Interviewer: What is the target, and where does the binder sit?

Designer: It is a DUF4440 domain-containing protein from Leifsonia xyli. The site covers a face of its sheet and neighbouring loops, which the minibinder meets with two helices and a strand. All structures and binding effects here are computed by a model, not measured.

Interviewer: The target sequence is MTDLAALHPAWAERFNAGDLDGMLRLYEHGAVFLPEPGRPVAGSGLRGALQEFIDLGVPVRVTVRHTARVGEIGLIVADWRLDGTRADGESVSMAGSASDVARLHPGHGWRFVIDNAFGTA

The starting binder is NSEDEDEDEAEEIKQELKRTIDIFKAFEEELRSGDPDDIEFYFNDDDDDDDEDDAKAILKFVEQIFEQQYKQVKKNLKEIEKELEQ

Predicted starting complex, target first:
């Protein structure tokens, strides 16, 4: 069974590989993504928002700060940074601290319920 | 229907936020009624400071972040409900 703390490392690996379908498998059906405060997206919007971040063309680093698990529900605090130079020479530097909620799915492991990229102020 | 995509997306987000609130209520119930020893923590810090007081501080921090997240989700739900009513 995959550890709760393994979600973000897997997310980062798949993001850096441009593997959108692999990233989507880390989300449960109906999960909500907040790529910025006040802008929740789901379904095709979630897929689109993830692709937009991949299309920046710069790598992500993610560090899991804390997790807390009670039963089949987990909370993750993770620090992330997108940092690099795009193919056109433009610099990207974005960072945040996520507060994410995940649920354990029998046979599938942990998956995000809500991915709140700026959830930790 | 492509003309209704924005309204369909907003309605979908509304339903998913309501579902997320139900998950948050289940988590809060487990925290309130559960044995504190049943809470599993992962502490990903290379600092050798593994004091028991640090574990309590981390729990308190996690509970505060959970409440912040819950408030944000409720606020987002209220905002999208307002948009759908216009």
């Amino acid at each position: 069974m995959t550890d709760l703390a393994a979600l973000h490392p897997a997310w980062a690996e798949r993001f850096n590989a441009g593997d959108l379908d692999g990233m989507l498998r880390l989300y449960e059906h109906g999960a909500v993504f907040l790529p910025e405060p006040g802008r929740p997206v789901a379904g095709s919007g979630l897929r689109g928002a993830l692709q937009e971040f991949i299309d920046l063309g710069v790598p992500v680093r993610v560090t899991v700060r804390h997790t807390a698990r009670v039963g089949e529900i987990g909370l993750i605090v993770a620090d992330w940074r997108l940092d690099g130079t795009r193919a056109d020479g433009e610099s990207v530097s974005m960072a945040g601290s996520a507060s994410d909620v995940a649920r354990l799915h029998p046979g599938h492991g942990w998956r995000f319920v809500i991915d709140n990229a700026f959830g930790t102020a | 229907n492509s003309e209704d995509e924005d309204e369909d997306e907003a309605e979908e987000i509304k339903q998913e936020l309501k579902r997320t609130i139900d998950i948050f209520k289940a988590f809060e119930e487990e925290l309130r009624s559960g044995d504190p020893d049943d809470i599993e923590f992962y502490f990903n810090d290379d600092d050798d400071d593994d004091d028991e007081d640090d574990a309590k501080a981390i729990l308190k921090f996690v509970e505060q972040i959970f409440e912040q997240q819950y408030k944000q989700v409720k606020k987002n739900l209220k905002e999208i409900e307002k948009e759908l009513e216009q």

The first variant is Thr20Tyr+Phe41Gln+Ile65Leu. What happens?

Designer: Binder Thr20 rests on target Ile114 and Phe41 on Ala68, while Ile65 grazes Val77, Ser99 and Thr120. Predicted affinity falls sharply. The model finds no reliable binding arrangement, so no single mutation can be blamed.

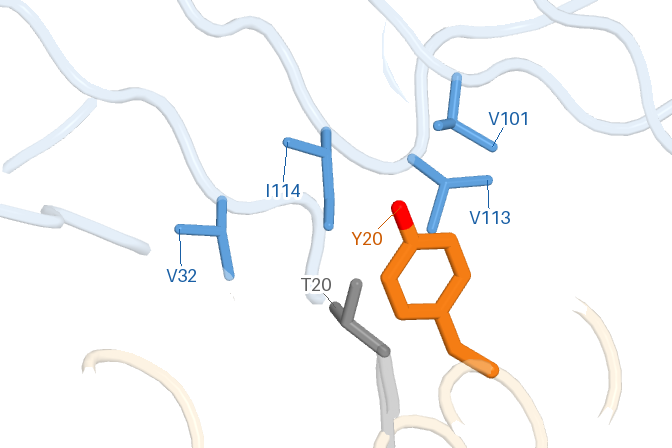
Thr20Tyr near Val32, Val101, Val113 and Ile114, with the old side chain gray, the new one orange and target residues blue. Throughout, dashed lines are the polar contacts of just the one model drawn; the discussion ignores those that don't recur across predictions.

Interviewer: What about Glu16Ser?

Designer: Glu16, in the first helix, lies against target Gly30. The mutation is predicted to be strongly beneficial, giving the best design so far. Serine hydrogen-bonds to the Gly30 backbone, and a short, uncharged side chain probably fits this loop more comfortably.

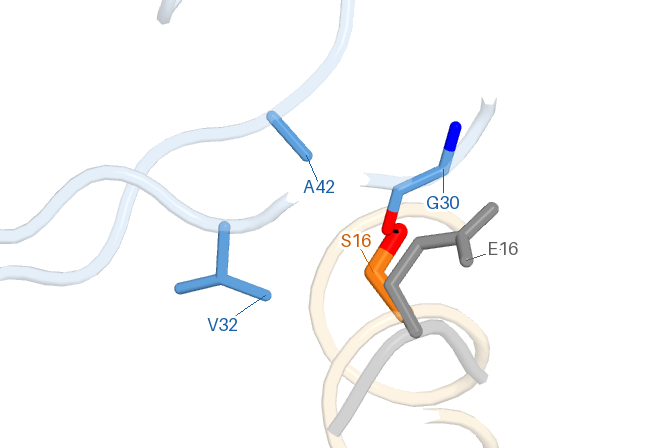
Glu16Ser beside target Gly30, Val32 and Ala42.

Interviewer: With Ser16 in place, what does Thr20Val do?

Designer: Thr20 now contacts target Val113 and Ile114. The change is predicted to be neutral and is not kept. Valine touches Val32 and Val113 instead, apparently an even trade between similarly shaped residues.

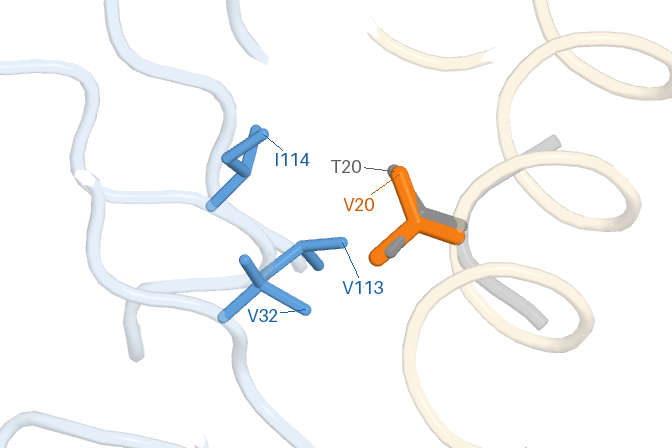
Thr20Val among target Val32, Val113 and Ile114.

Interviewer: And Ile23Trp, further along that helix?

Designer: Ile23 sits against target Ile73, Arg103 and Val113. The variant scores far below the best design so far. Tryptophan keeps those partners, but binder Ile65 loses target Leu75, suggesting that the large ring disturbs the wider fit.

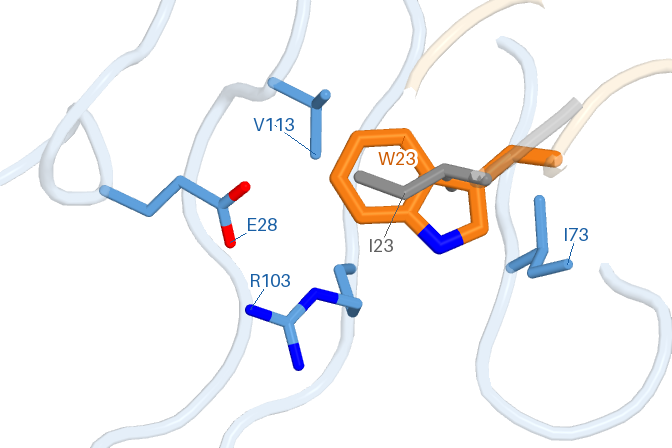
Ile23Trp near target Ile73, Arg103 and Val113.

Interviewer: How does Ile65Asp fare in the second helix?

Designer: Ile65 covers target Leu75 and Val77. Aspartate is predicted to be deleterious. It hydrogen-bonds to Thr120 but gives up that hydrophobic packing, and binder Gln69 loses its bond to Asn116. A charge probably suits this greasy patch poorly.

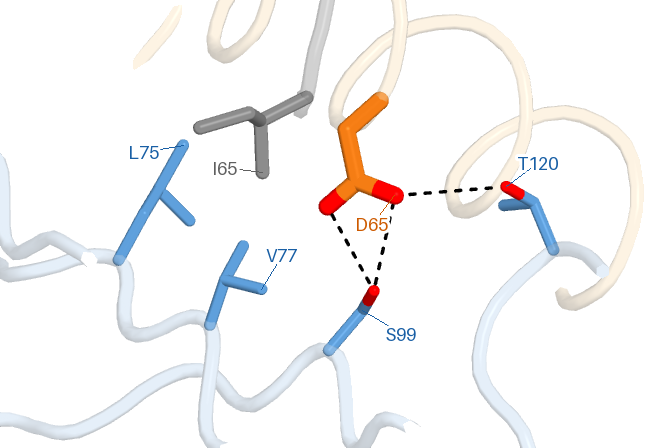
Ile65Asp near target Leu75, Val77 and Thr120.

Interviewer: What about Arg19Glu+Phe41Leu+Gln69Tyr?

Designer: Arg19 forms a salt bridge with target Glu28 and bonds to the Gly30 backbone. Phe41 lies on Thr67 and Ala68, and Gln69 bonds to Ser99 and Asn116. By the model, the variant is much less likely to bind. No dependable complex emerges, leaving the cause unresolved.

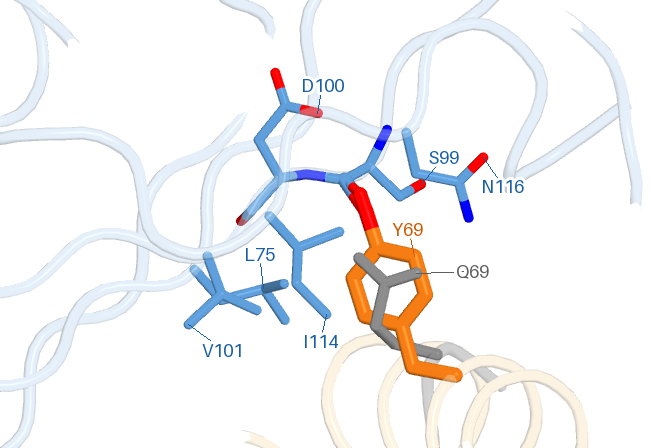
Gln69Tyr near target Ser99, Val101 and Asn116.

Interviewer: What does Ile23Leu do?

Designer: It replaces the isoleucine against target Ile73, Arg103 and Val113 with an isomer. Predicted affinity falls. Leucine keeps Ile73 and Val113 but loses Arg103. Since it branches further from the backbone, shape seems to matter here.

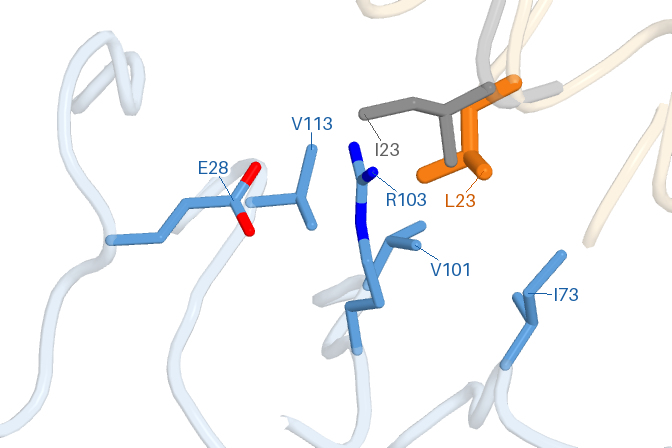
Ile23Leu near target Ile73, Arg103 and Val113.

Interviewer: And Thr20Val+Phe24Leu+Phe43Asn?

Designer: Thr20 meets target Val113 and Ile114, Phe24 meets Val101 and Ile114, and the strand's Phe43 lies on His66. This scores above the Ser16 design and becomes the best design so far. Val20 adds Val32, Leu24 only brushes Val101, and Asn43 stays on His66. Thr20Val alone is predicted neutral, so the gain presumably needs at least one of the others.

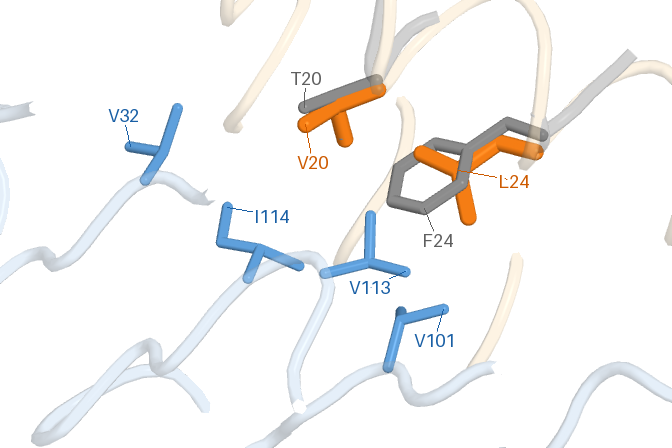
Thr20Val and Phe24Leu near target Val32, Val101, Val113 and Ile114.

Interviewer: From that design, what about Ile58Glu?

Designer: Ile58, in the second helix, has no lasting contact with the target. Predicted affinity holds steady, so isoleucine stays. Glutamate bonds to His66, but binder Asn44 and Gln69 lose bonds to Val64 and Asn116, perhaps cancelling the gain.

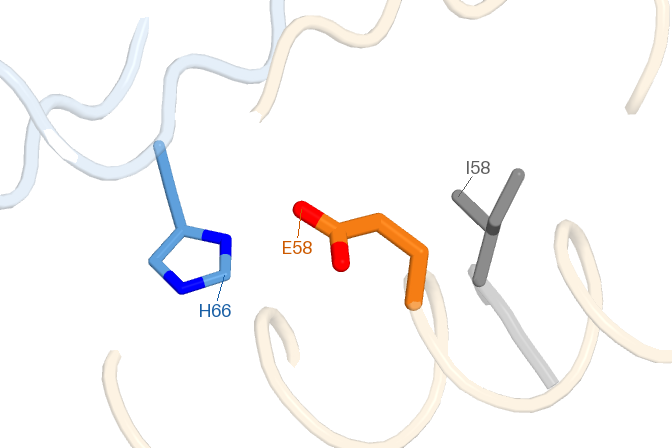
Ile58Glu beside target His66.

Interviewer: How does Asp8Ala+Ile23Val+Glu30Met compare?

Designer: Asp8 makes no stable contact, Ile23 meets target Ile73, Arg103 and Val113, and Glu30 skims Val70 and Gly71. The combination is predicted to be beneficial and is now the best design so far. Ala8 remains free, Val23 keeps the same partners, and Met30 settles onto Val70 and Ile73. That added hydrophobic cover could explain the gain, though no variant isolates it.

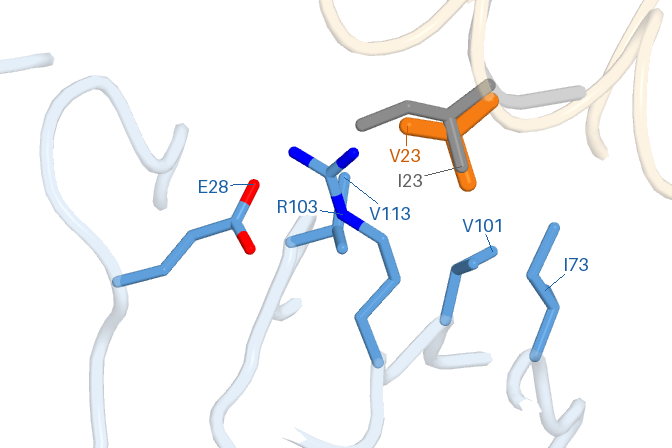
Ile23Val near target Ile73, Arg103 and Val113.

Interviewer: Building on those, what about Val23Ala+Asn44Glu+Phe66Tyr?

Designer: Val23 holds the contacts just described. Asn44, just past the strand, bonds to the backbone of target Val64 and Arg65, and Phe66 grazes Leu75. The variant scores level with the best design so far and is set aside. Ala23 touches its neighbours only lightly, Glu44 keeps the Arg65 pairing, and Tyr66 remains marginal. Binder Leu24 and Tyr42 gain packing, which may compensate.

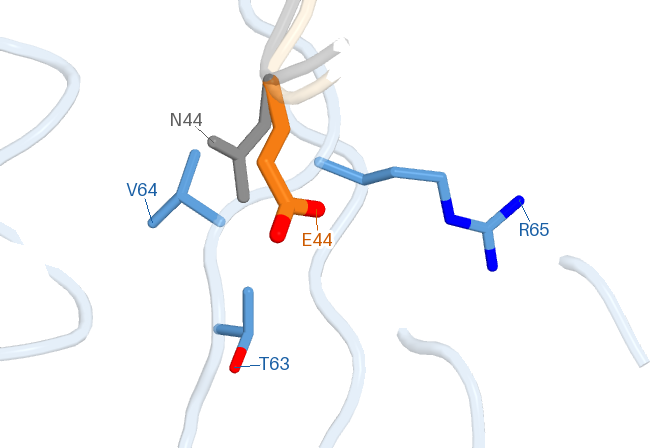
Asn44Glu beside target Thr63, Val64 and Arg65.

Interviewer: And Val23Leu?

Designer: Valine fits against target Ile73, Arg103 and Val113. Leucine is predicted to be deleterious here too. It reaches all of them this time, but binder Val20 loses Val32. With the tryptophan result, this suggests little room for bulk far from the backbone.

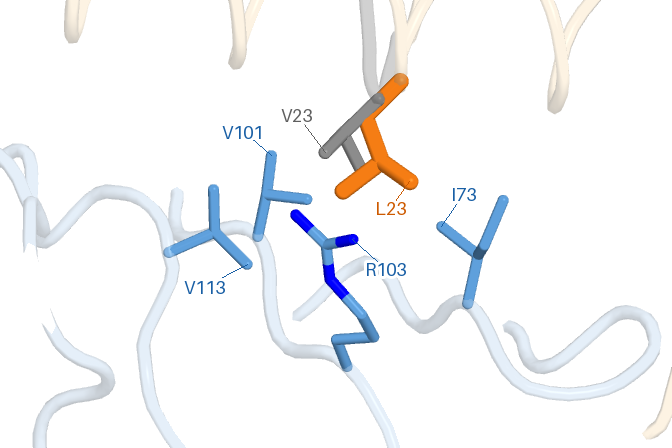
Val23Leu near target Ile73, Arg103 and Val113.

Interviewer: What does Phe27Tyr do?

Designer: Phe27, in the first helix, lies across target Val70, Ile73 and Leu75. The predicted effect is neutral, and phenylalanine stays. Tyrosine preserves that packing and bonds to the Ala68 backbone, while binder Ile65 loses Leu75, possibly offsetting the new bond.

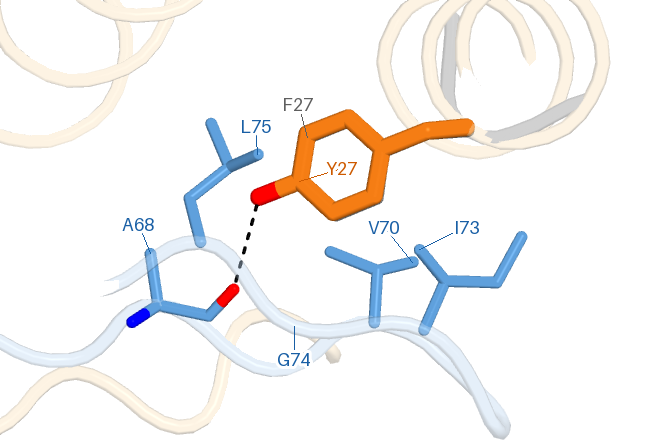
Phe27Tyr near target Ala68, Val70, Ile73 and Leu75.

Interviewer: What about Asn44Ala+Val73Thr+Asn76His?

Designer: Asn44 bonds to target Val64 and Arg65. In the second helix, Val73 brushes Ile114, and Asn76 brushes Leu34, Gly38 and Pro40. Predicted affinity is essentially unchanged, so none is adopted. Ala44 retains the Arg65 pairing, Thr73 stays peripheral, and His76 leans on Leu34 and Gly38 without evident benefit.

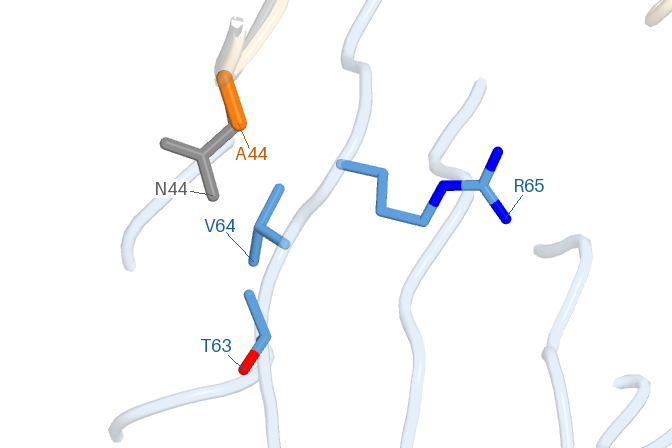
Asn44Ala beside target Thr63, Val64 and Arg65.

Interviewer: How about Leu17Lys+Arg19Met+Ile39Met?

Designer: Leu17 sits on target Val32 and Pro40, Arg19 now only skims His29 and Gly30, and the loop residue Ile39 touches Val70. Predicted affinity falls steeply. Met19 meets Gly30 and Val113, and Met39 keeps Val70, but Lys17 finds no lasting partner, and binder Glu12 and Ile13 lose their packing. Replacing a hydrophobic anchor with a charge plausibly loosens this end of the helix, though the mutations are not separated.

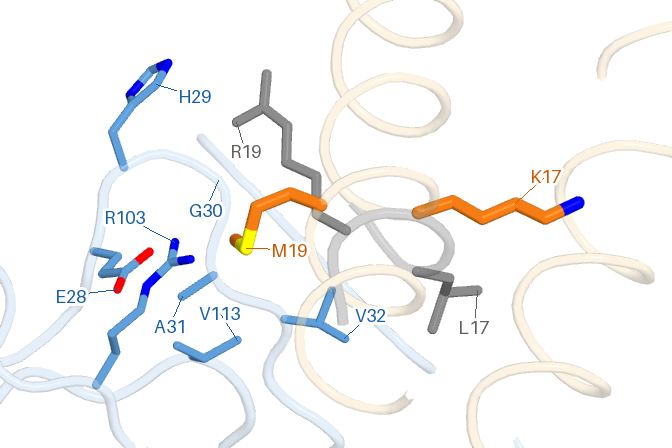
Leu17Lys and Arg19Met near target His29, Gly30, Val32 and Val113.

Interviewer: And Asn44Ala by itself?

Designer: Asn44 bonds to the target's Val64 backbone and pairs with Arg65. Alanine is predicted to be neutral and is not retained. The Val64 bond goes, but the Arg65 pairing survives, as it uses main-chain atoms. The asparagine side chain seems dispensable.

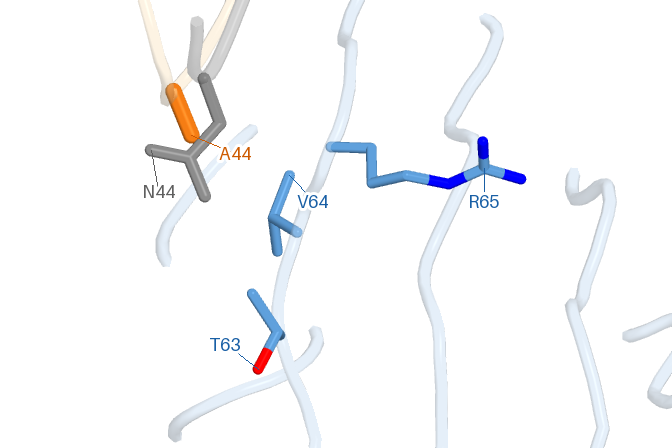
Asn44Ala on its own, beside target Thr63, Val64 and Arg65.

Interviewer: What happens with Phe27Pro+Phe61Met+Gln69Leu?

Designer: Phe27 covers target Val70, Ile73 and Leu75, Phe61 rests on His66, and Gln69 bonds to Ser99 and Asn116. The model makes this variant less likely to bind. Pro27 loses Leu75, Met61 keeps His66, and Leu69 trades hydrogen bonds for packing on Asn116 and Thr120. Proline tends to disrupt helices, and binder Met30 and Ile39 also lose contacts, so it is a plausible but unproven cause.

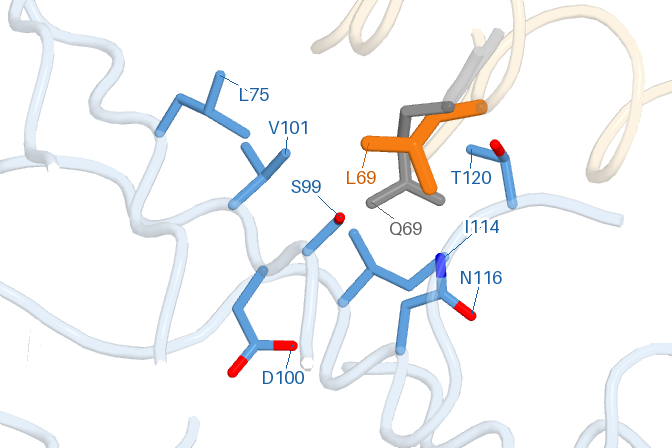
Gln69Leu near target Ser99, Asn116 and Thr120.

Interviewer: And Asn43Asp+Phe61Gln+Val73Met?

Designer: Asn43 hydrogen-bonds to target His66, Phe61 leans on it, and Val73 grazes Ile114. The variant scores about the same as the best design so far, which stands. Gln61 bonds to His66 while Asp43 merely touches it, Met73 reaches Leu34 and Ile114, and binder Ser16 loses its Gly30 bond. Gains and losses may balance.

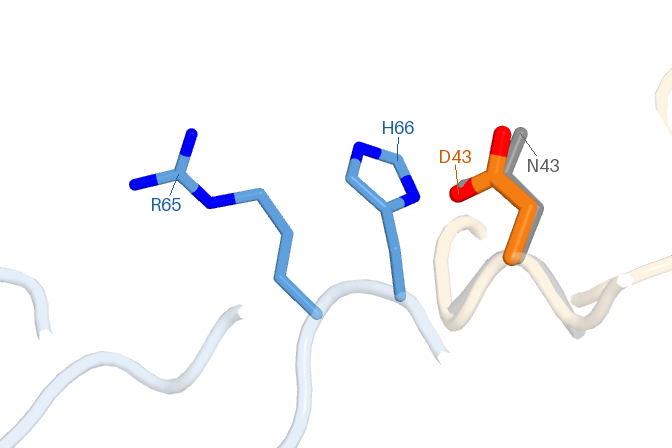
Asn43Asp beside target Arg65 and His66.

Interviewer: What about Glu9His+Tyr42His+Gln69Leu?

Designer: Glu9 skims target Gly45, Tyr42 touches Val64 and pairs with the Thr67 backbone, and Gln69 bonds to Ser99 and Asn116. Together the mutations are predicted to be neutral and are not kept. His9 bonds to Ser44, His42 preserves the backbone pairing, and Leu69 lies on Ile114 and Asn116. Ser16 again loses its bond, so neither that bond nor those of Gln69 appear indispensable.

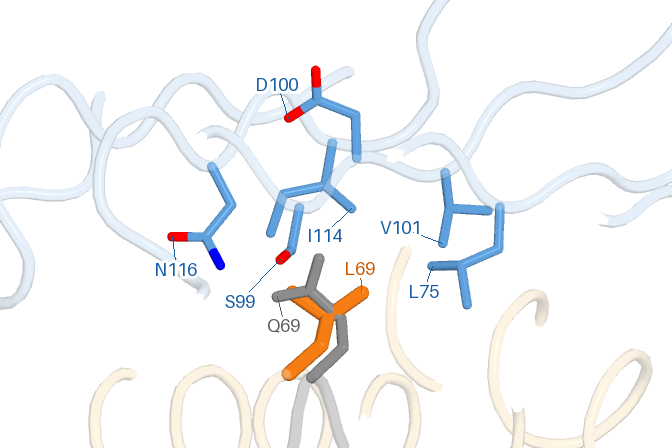
Gln69Leu near target Ser99, Ile114 and Asn116.

Interviewer: Which design is best overall?

Designer: The one carrying Asp8Ala+Glu16Ser+Thr20Val+Ile23Val+Phe24Leu+Glu30Met+Phe43Asn. Its predicted affinity is far above that of the starting binder, and the model is confident in its interface.

Its sequence is NSEDEDEAEAEEIKQSLKRVIDVLKAFEEMLRSGDPDDIEFYNNDDDDDDDEDDAKAILKFVEQIFEQQYKQVKKNLKEIEKELEQ

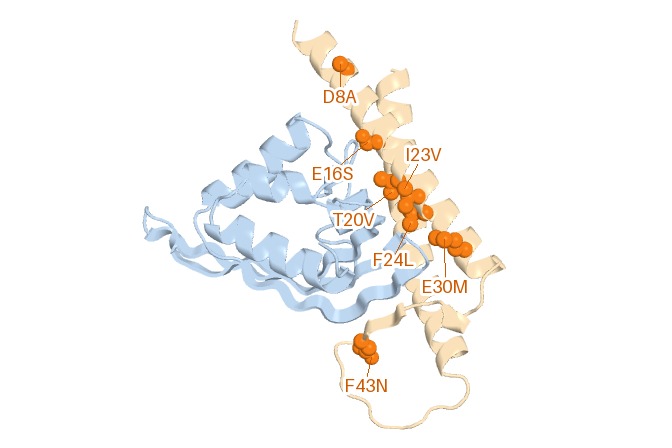
The final complex, with the target pale blue, the binder pale orange and side chains that differ from the start as orange spheres.

Interviewer: So what does this target want from a binder?

Designer: The predictions favor a first helix with a hydrophobic face: Leu17 on target Val32 and Pro40, valine or threonine at 20 against Val113, a compact residue such as valine at 23, and phenylalanine or tyrosine at 27, with Met30, over Val70 and Ile73. At 16 they favor small, polar serine over glutamate beside target Gly30, the clearest single gain.

Binder positions 40, 42 and 44 pair with the backbone of target Arg69, Thr67 and Arg65, and the latter two positions tolerate other side chains. Phe41 lies on Ala68, and both variants that replace it lose a reliable complex, though each has other mutations. In the second helix, the model prefers hydrophobic Ile65 over target Leu75 and Val77, while 69 can be polar or hydrophobic in some combinations.

The predictions argue against leucine or tryptophan at 23 and aspartate at 65, and more tentatively against lysine at 17 and proline at 27. An extra hydrogen bond alone does not reliably raise predicted affinity.